# Reading the interface of a minibinder for a DUF3883 protein

The target is a bacterial DUF3883 domain-containing protein.

Target sequence: MNPLAVIKAKRQHLARMANQSGALGELSALADMEHWVPRPRGVGLKVLLSALSETGVVIKGSSFDAIAFPTSEQIDFTNHVAVRTALPRMTFIEIKTANQERVRPGFTGFFFALTEGEIAASDALKERHRVALYNNVSGELLLTSVPEILARTKSMNWQLSVQL

Starting binder sequence: DDREEKYYKLMYDIAKKEGGDKLSEGDVIDIALSMAKVAEEKLEWADEQGISEEDMKPVLIEELLQYIKEYIENL

Computed backbone of the complex, before any changes:
């Protein structure tokens, strides 16, 4: 599946309850890089996280939105053996969309949240966790990572929840 | 079920009301998208700890209000 199609499907799913958004332009460069599928839901997600855990990698299901493959693959995520076999080819993609008018080329001025789970997933998966920044106004797409984002941040704020 | 979608809707409505004239429609959408993701992660943690969604909701709303304040300060 084309990465732009996965991003748009996620955006449209969430936006059905707010406003319509229009695509201003089409960027096909991402389609030349990798093939993406949406994060599996329900049993498929549980099988995927369990298969990851068997390799020593524990991440939260909320730490990514899509899985990128180097080539087109059709995986039954409910089949543990199929998932375990495909794991080495998976890159876990977090998608952040921008609708802010102030966001400039290269995503300068983009204000968004990184969760503790996304940061932890980046640390556990290294190069196999990426962040796709998509500007819904301009159509710009940048495939980056948590470390690259943190290296260019101008400011950060932390919020913690605690239970005594 | 789409708990993240439920919190997106809630947070969109709050951000639209709290933002007033300072936030565009795109700003409200982006705030709601970011904070719905944060909410879902914290709700996953709450599920593990046996903390009800009812107890978590005021905490998540307080975090949203702080995020909106910071968002506006960075305009």
């Amino acid at each position: 599946m084309n990465p732009l199609a996965v991003i748009k499907a996620k955006r449209q799913h969430l936006a059905r309850m707010a406003n319509q958004s229009g695509a201003l332009g089409e960027l096909s460069a991402l389609a030349d890089m990798e093939h993406w599928v949406p994060r599996p839901r329900g049993v498929g997600l549980k099988v995927l996280l369990s298969a990851l855990s068997e390799t020593g990698v524990v991440i939260k299901g909320s730490s990514f939105d899509a899985i990128a493959f180097p080539t087109s693959e059709q995986i039954d995520f409910t089949n543990h053996v199929a998932v375990r076999t495909a794991l080495p080819r998976m890159t876990f993609i977090e998608i952040k969309t921008a609708n802010q008018e102030r966001v400039r080329p290269g995503f300068t001025g983009f204000f968004f949240a990184l969760t503790e789970g996304e940061i932890a997933a980046s640390d556990a998966l290294k190069e196999r966790h990426r962040v796709a920044l998509y500007n819904n106004v301009s159509g710009e797409l940048l495939l980056t990572s948590v470390p690259e984002i943190l290296a260019r941040t101008k400011s950060m704020n932390w919020q913690l929840s605690v239970q005594l | 079920d789409d708990r993240e979608e439920k919190y997106y809707k809630l947070m969109y409505d709050i951000a639209k009301k709290e933002g007033g004239d300072k936030l565009s429609e795109g700003d409200v959408i982006d705030i709601a998208l970011s904070m719905a993701k944060v909410a879902e992660e914290k709700l996953e943690w709450a599920d593990e700890q046996g903390i009800s969604e009812e107890d978590m909701k005021p905490v998540l709303i307080e975090e949203l209000l702080q995020y909106i304040k910071e968002y506006i300060e960075n305009l």

However plausible they look, the structures and binding effects described here are all computed predictions, not measurements.

## The contact face of helix 3

What happens when E63Q turns a glutamate in the binder's third helix into glutamine?

Prediction: The modelled interface is about as good as before, and the starting design remains the parent, the best design so far. Like Glu63, Gln63 rests against the target's Gln159 and hydrogen-bonds to its Ser161. An amide can bond to a serine hydroxyl much as a carboxylate does, so the charge seems dispensable.

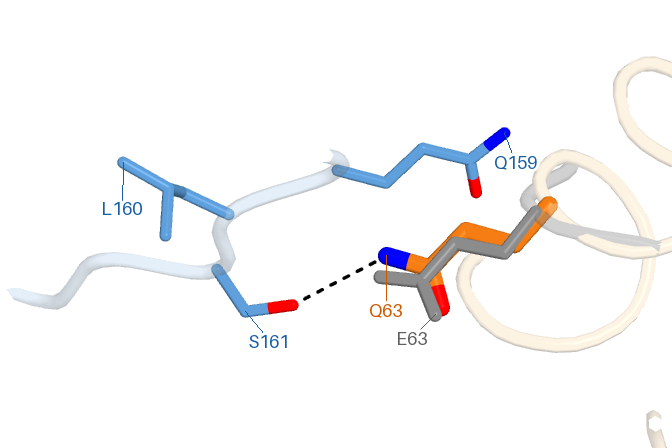
E63Q is shown with the old side chain in gray, the new one in orange, and target residues Gln159, Leu160 and Ser161 in blue. Here and below, any dashes link polar atoms that lie close in one sampled model; the description keeps to bonds found in a majority of the models.

How does Y71I, farther along the same helix, compare with the parent?

Prediction: The two come out roughly level, and the parent stays. Tyr71 touches the target's Gln100 and Phe111 and hydrogen-bonds to Gln100, whereas isoleucine keeps only Phe111. The binder's Asp27 and Ile31 now also meet Phe111, while its Tyr8 and Leu33 leave the target's Leu14. Extra packing around the phenyl ring may offset the losses.

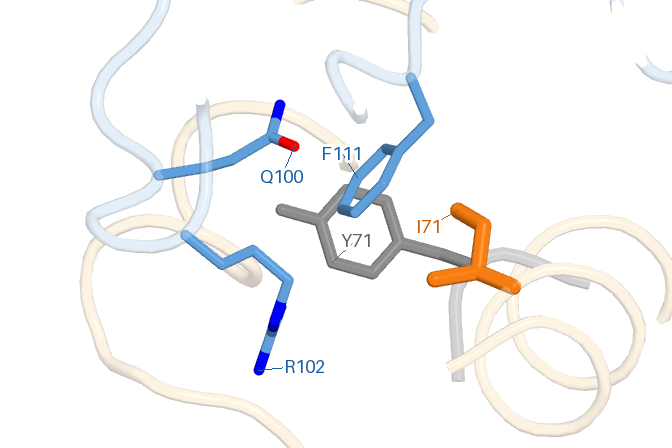
Y71I is shown beside target residues Gln100, Arg102 and Phe111.

## Helix 1 and the start of helix 2

What does Y12N do by putting a small amide in place of an aromatic ring in helix 1?

Prediction: The modelled interface deteriorates, and the edit is dropped. Tyr12 has no consistent contact with the target, yet the variant cannot be placed on it reliably. The contacts do not explain this; perhaps the ring supports the binder's own fold.

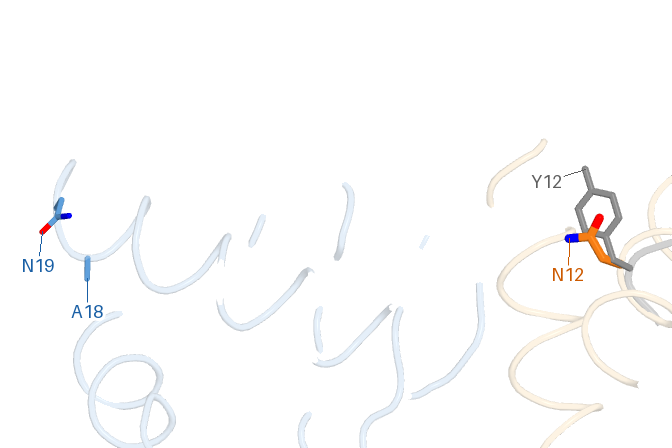
Y12N appears with the target's Ala18 and Asn19.

Early in helix 2, D27N removes a charge while keeping nearly the same shape. What follows?

Prediction: This variant comes out behind the parent. Asp27 only grazes the target's Gln100, but with asparagine the binding arrangement becomes uncertain. The carboxylate may matter for longer-range attraction, or because negative charge tends to stabilize the beginning of a helix.

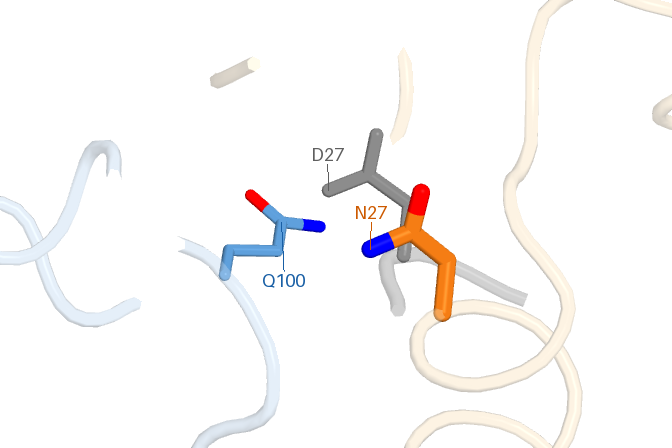
D27N is drawn with the target's Gln100.

What is the effect of D30T, one turn along helix 2?

Prediction: The modelled interaction gets weaker, so aspartate stays. Asp30 nestles against the target's Ala98, Asn99 and Gln100, hydrogen-bonding to the backbone and side chains of Asn99 and Gln100. The threonine variant has no dependable placement. A neutral, branched side chain probably cannot reproduce the network that a carboxylate makes with this loop.

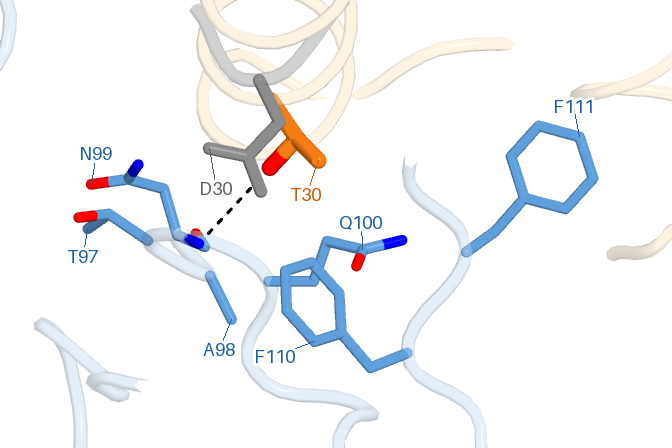
D30T is shown among target residues including Ala98, Asn99 and Gln100.

## Positions across the three helices

How does the design respond when V38F puts an aromatic ring in the middle of helix 2?

Prediction: The modelled interaction is essentially unchanged, and valine is retained. Val38 lies just within reach of the target's Ala113 and Thr115. Phe38 leans on the target's Gln159, but the binder's Glu63 loses its packing against that residue, so the edit may simply trade one contact for another.

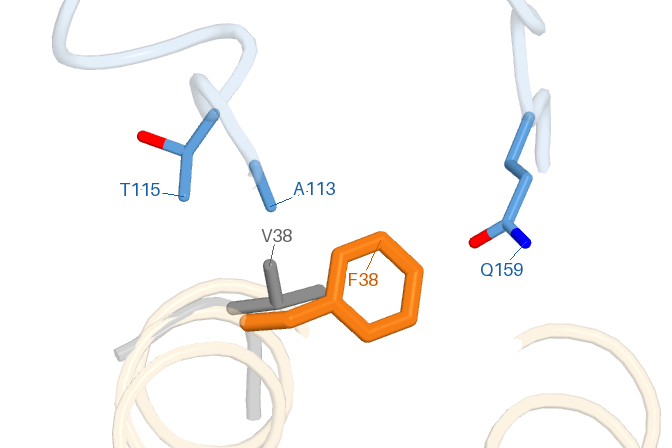
V38F appears with target residues Ala113, Thr115 and Gln159.

What comes of N74M, at the end of helix 3?

Prediction: The variant about ties with the parent and is not carried forward. Asn74 lies against the target's Phe111, and its backbone hydrogen-bonds to the target's Arg102. Met74 keeps the ring contact without that bond. Methionine generally suits aromatic neighbors, which could make up the difference.

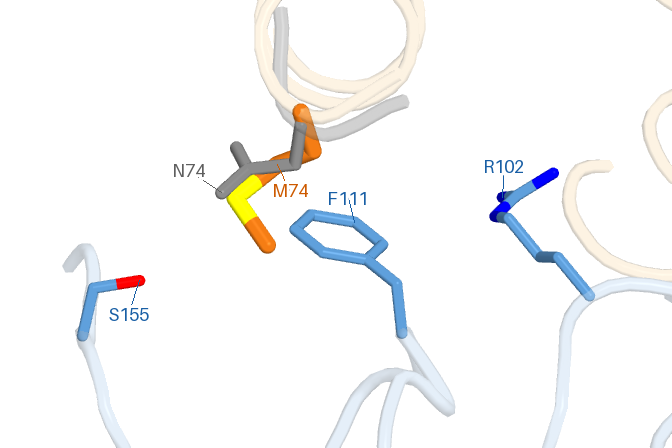
N74M is drawn with the target's Arg102, Phe111 and Ser155.

Back in helix 2, how does D30Q fare with its longer, neutral side chain?

Prediction: It comes out behind and is set aside. The complex is no longer modelled with confidence, so nothing can be said to replace Asp30's bonds to the target's Asn99 and Gln100. Glutamine and threonine can both form hydrogen bonds, which suggests that polarity alone is insufficient and that aspartate's charge, geometry or both are needed.

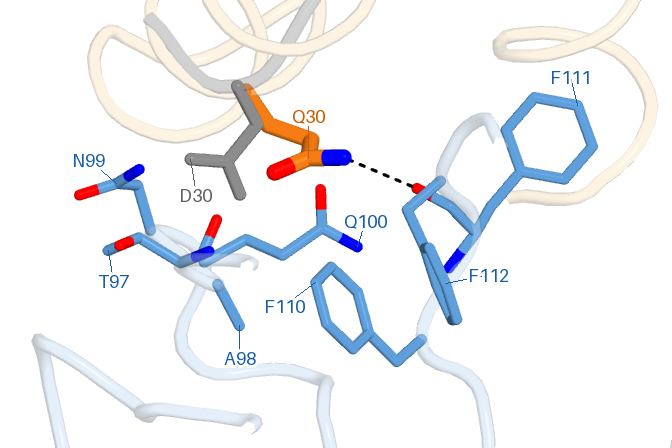
D30Q is shown with target residues including Ala98, Asn99, Gln100 and Phe111.

What happens when E4R reverses a charge near the start of helix 1?

Prediction: The modelled interface improves, and this variant becomes the parent. Glu4 only brushes the target's Arg39, whereas Arg4 forms a salt bridge with the target's Asp65. That pairing seems to outweigh having the positive Arg39 nearby.

Other contacts shift too and may contribute. The binder's Lys37 gains a salt bridge with the target's Glu118, and its like-charged neighbor on the target is now Lys96 instead of Arg39. The binder's Tyr8 and Leu33 lose contact with the target's Leu14.

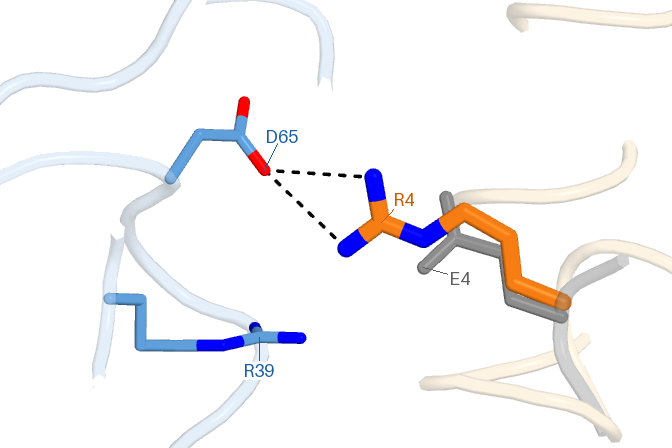
E4R appears beside target residues Arg39 and Asp65.

## The first half of helix 2

With Arg4 in place, what does the hydrophobic edit D27L do?

Prediction: The modelled interaction gets much weaker, and the edit is discarded. Asp27 still makes only a glancing contact with the target's Gln100, yet leucine leaves the binder without a well-defined position. Asparagine and leucine both remove the charge, supporting the inference that it does something the direct contacts do not show.

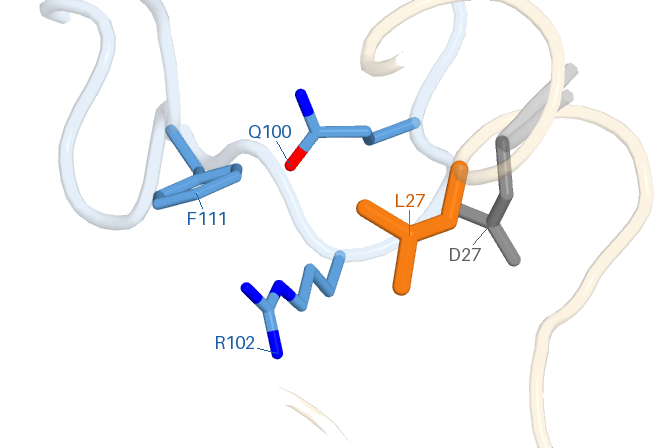
D27L is drawn with the target's Gln100, Arg102 and Phe111.

What is the result of L33P, within helix 2?

Prediction: This variant falls far behind, leaving the parent in place. Leu33 has only faint contact with the target's Thr97 and Asn99, but with proline no reliable complex emerges. Proline lacks the backbone hydrogen needed for helical bonding and probably distorts the segment carrying the binder's Asp30 and Lys37.

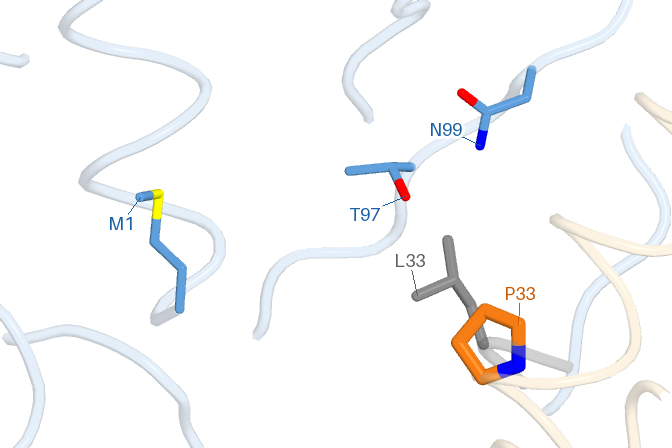
L33P is shown with target residues Met1, Thr97 and Asn99.

Next door, S34A removes a hydroxyl group. How does that play out?

Prediction: The modelled interface holds steady, and the parent keeps serine. Ser34 skims the target's Phe112 and Ala113, while Ala34 skims only Ala113. The hydroxyl appears to contribute little in this parent, where either small side chain fits.

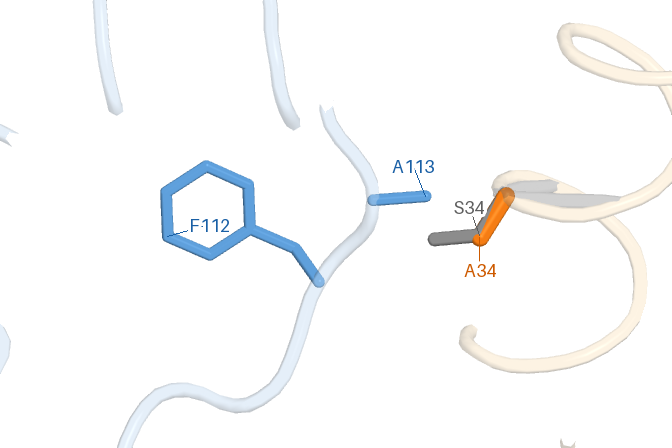
S34A appears next to the target's Phe112 and Ala113.

What if L33Y gives the neighboring helix position a tyrosine?

Prediction: There is no clear change in the modelled interaction, and leucine stays. Where Leu33 grazes the target's Thr97 and Asn99, Tyr33 lightly touches its Pro3, Asp65, Ile95 and Thr97. The binder's Lys37 gains a hydrogen bond to the backbone of the target's Ile95 but loses its links to the target's Ser62 and Glu118. Set beside proline, tyrosine suggests that an intact helix matters more here than a particular side chain.

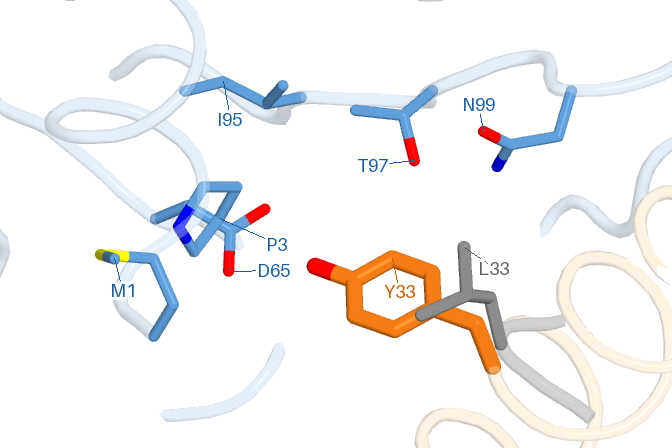
L33Y is drawn among target residues including Pro3, Asp65, Ile95 and Thr97.

## Acidic side chains on helices 2 and 3

E41D shortens an acidic side chain in helix 2 by one carbon. What does that do?

Prediction: The modelled interaction gets much stronger, and E41D joins E4R in the parent. Glu41 lies against the target's Lys60 and Thr115, hydrogen-bonding to Thr115 and to the backbone of the target's Glu116 and Gly117. Asp41 keeps the packing and the Gly117 bond, gives up the other hydrogen bonds, and engages Lys60 through a salt bridge and a hydrogen bond from its own backbone.

The shorter side chain seems to position its charge better for the lysine, enough to outweigh the lost bonds and the nearby negative charge of Glu116.

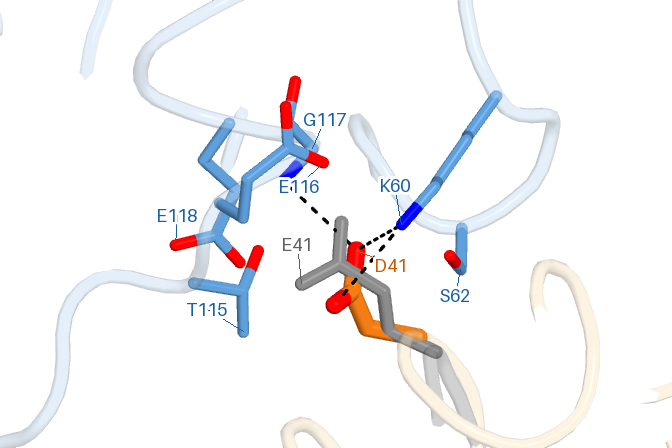
E41D is shown with target residues including Lys60, Thr115, Glu116 and Gly117.

How does E40P, one residue earlier in helix 2, compare with this parent?

Prediction: The modelled interface deteriorates sharply, and the edit is not kept. Glu40 forms a salt bridge with the target's Arg39 and sits against its Ser62. With Pro40, the binder's placement is unresolved. Either the lost charge or a disturbed helix beside the binder's Asp41 could be responsible.

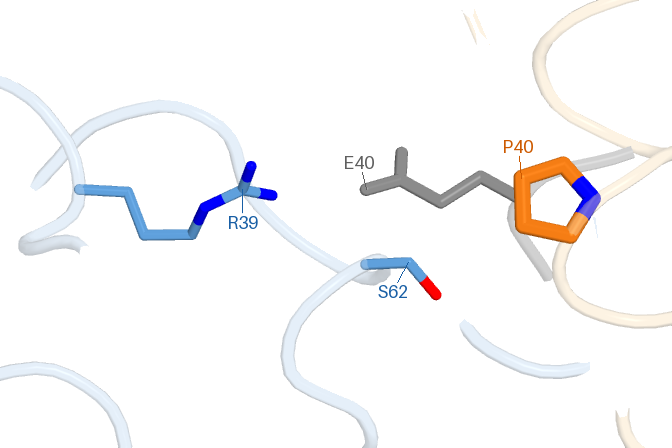
E40P appears with the target's Arg39 and Ser62.

And what about E40D at the same position?

Prediction: It finishes about even with the parent, which retains glutamate. Asp40 still touches the target's Ser62 but no longer pairs with its Arg39. The binder's Lys37 also rearranges on the target, switching its hydrogen bond from the backbone of Ser62 to that of Ile95, settling against Glu94 and losing Glu118. Since the Arg39 bridge can go at little apparent cost, helix disruption is the likelier reason for proline's effect.

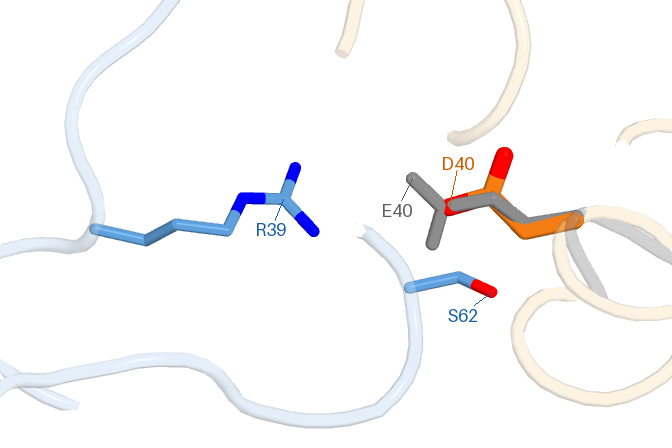
E40D is drawn beside target residues Arg39 and Ser62.

What happens when E70A replaces a glutamate in helix 3 with alanine?

Prediction: The variant comes out ahead, and the edit is carried forward. Glu70 touches and hydrogen-bonds to the target's Asn157, whereas Ala70 hardly reaches Asn157 or the target's Phe111. The binder's Tyr67 takes over from its Glu63 in packing against the target's Gln159, and the binder's Ile51 leaves the target's Gln163.

These contacts do not fully explain the gain. Alanine may stabilize the helix, avoid partly burying a charge, or let Tyr67 settle more closely.

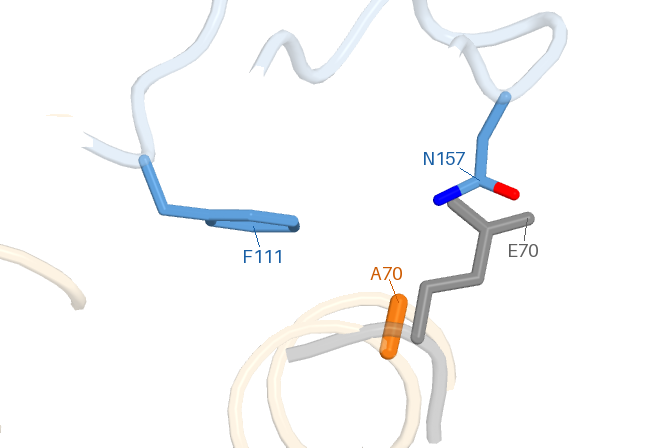
E70A is shown with the target's Phe111 and Asn157.

## The interface as a whole

The best design combines E4R, E41D and E70A. It comes out far ahead of the start in the prediction, and its interface is modelled with confidence.

Final binder sequence: DDRREKYYKLMYDIAKKEGGDKLSEGDVIDIALSMAKVAEDKLEWADEQGISEEDMKPVLIEELLQYIKAYIENL

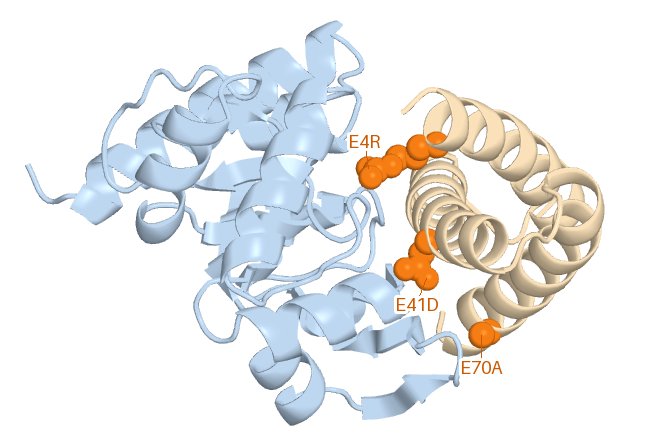
The whole final complex is shown with the target in pale blue, the binder in pale orange, and the side chains that differ from the start as orange spheres.

The predictions favor a binder whose second helix presents well-placed charges. Short acidic side chains suit binder positions 30 and 41: Asp30 bonds to the target's Asn99 and Gln100, and Asp41 pairs with its Lys60. Between them, Lys37 bridges to the target's Asp65 and Glu94, while Glu44 farther along bonds to the target's Gly61 and Ser62, although neither binder position was varied. On helix 1, arginine is preferred to glutamate at position 4, where it reaches the target's Asp65.

Helix 3 supplies aromatic packing, with Tyr67 and Tyr71 against the target's Phe111. Isoleucine does about as well at binder position 71, and alanine is favored over glutamate at 70. The edits tried at binder positions 34, 38, 63 and 74 make little predicted difference.

The predictions argue against proline at binder positions 33 and 40, neutral replacements for Asp27 or Asp30, and asparagine in place of Tyr12. Tyr12 and Asp27 appear worth keeping even though they make almost no contact with the target.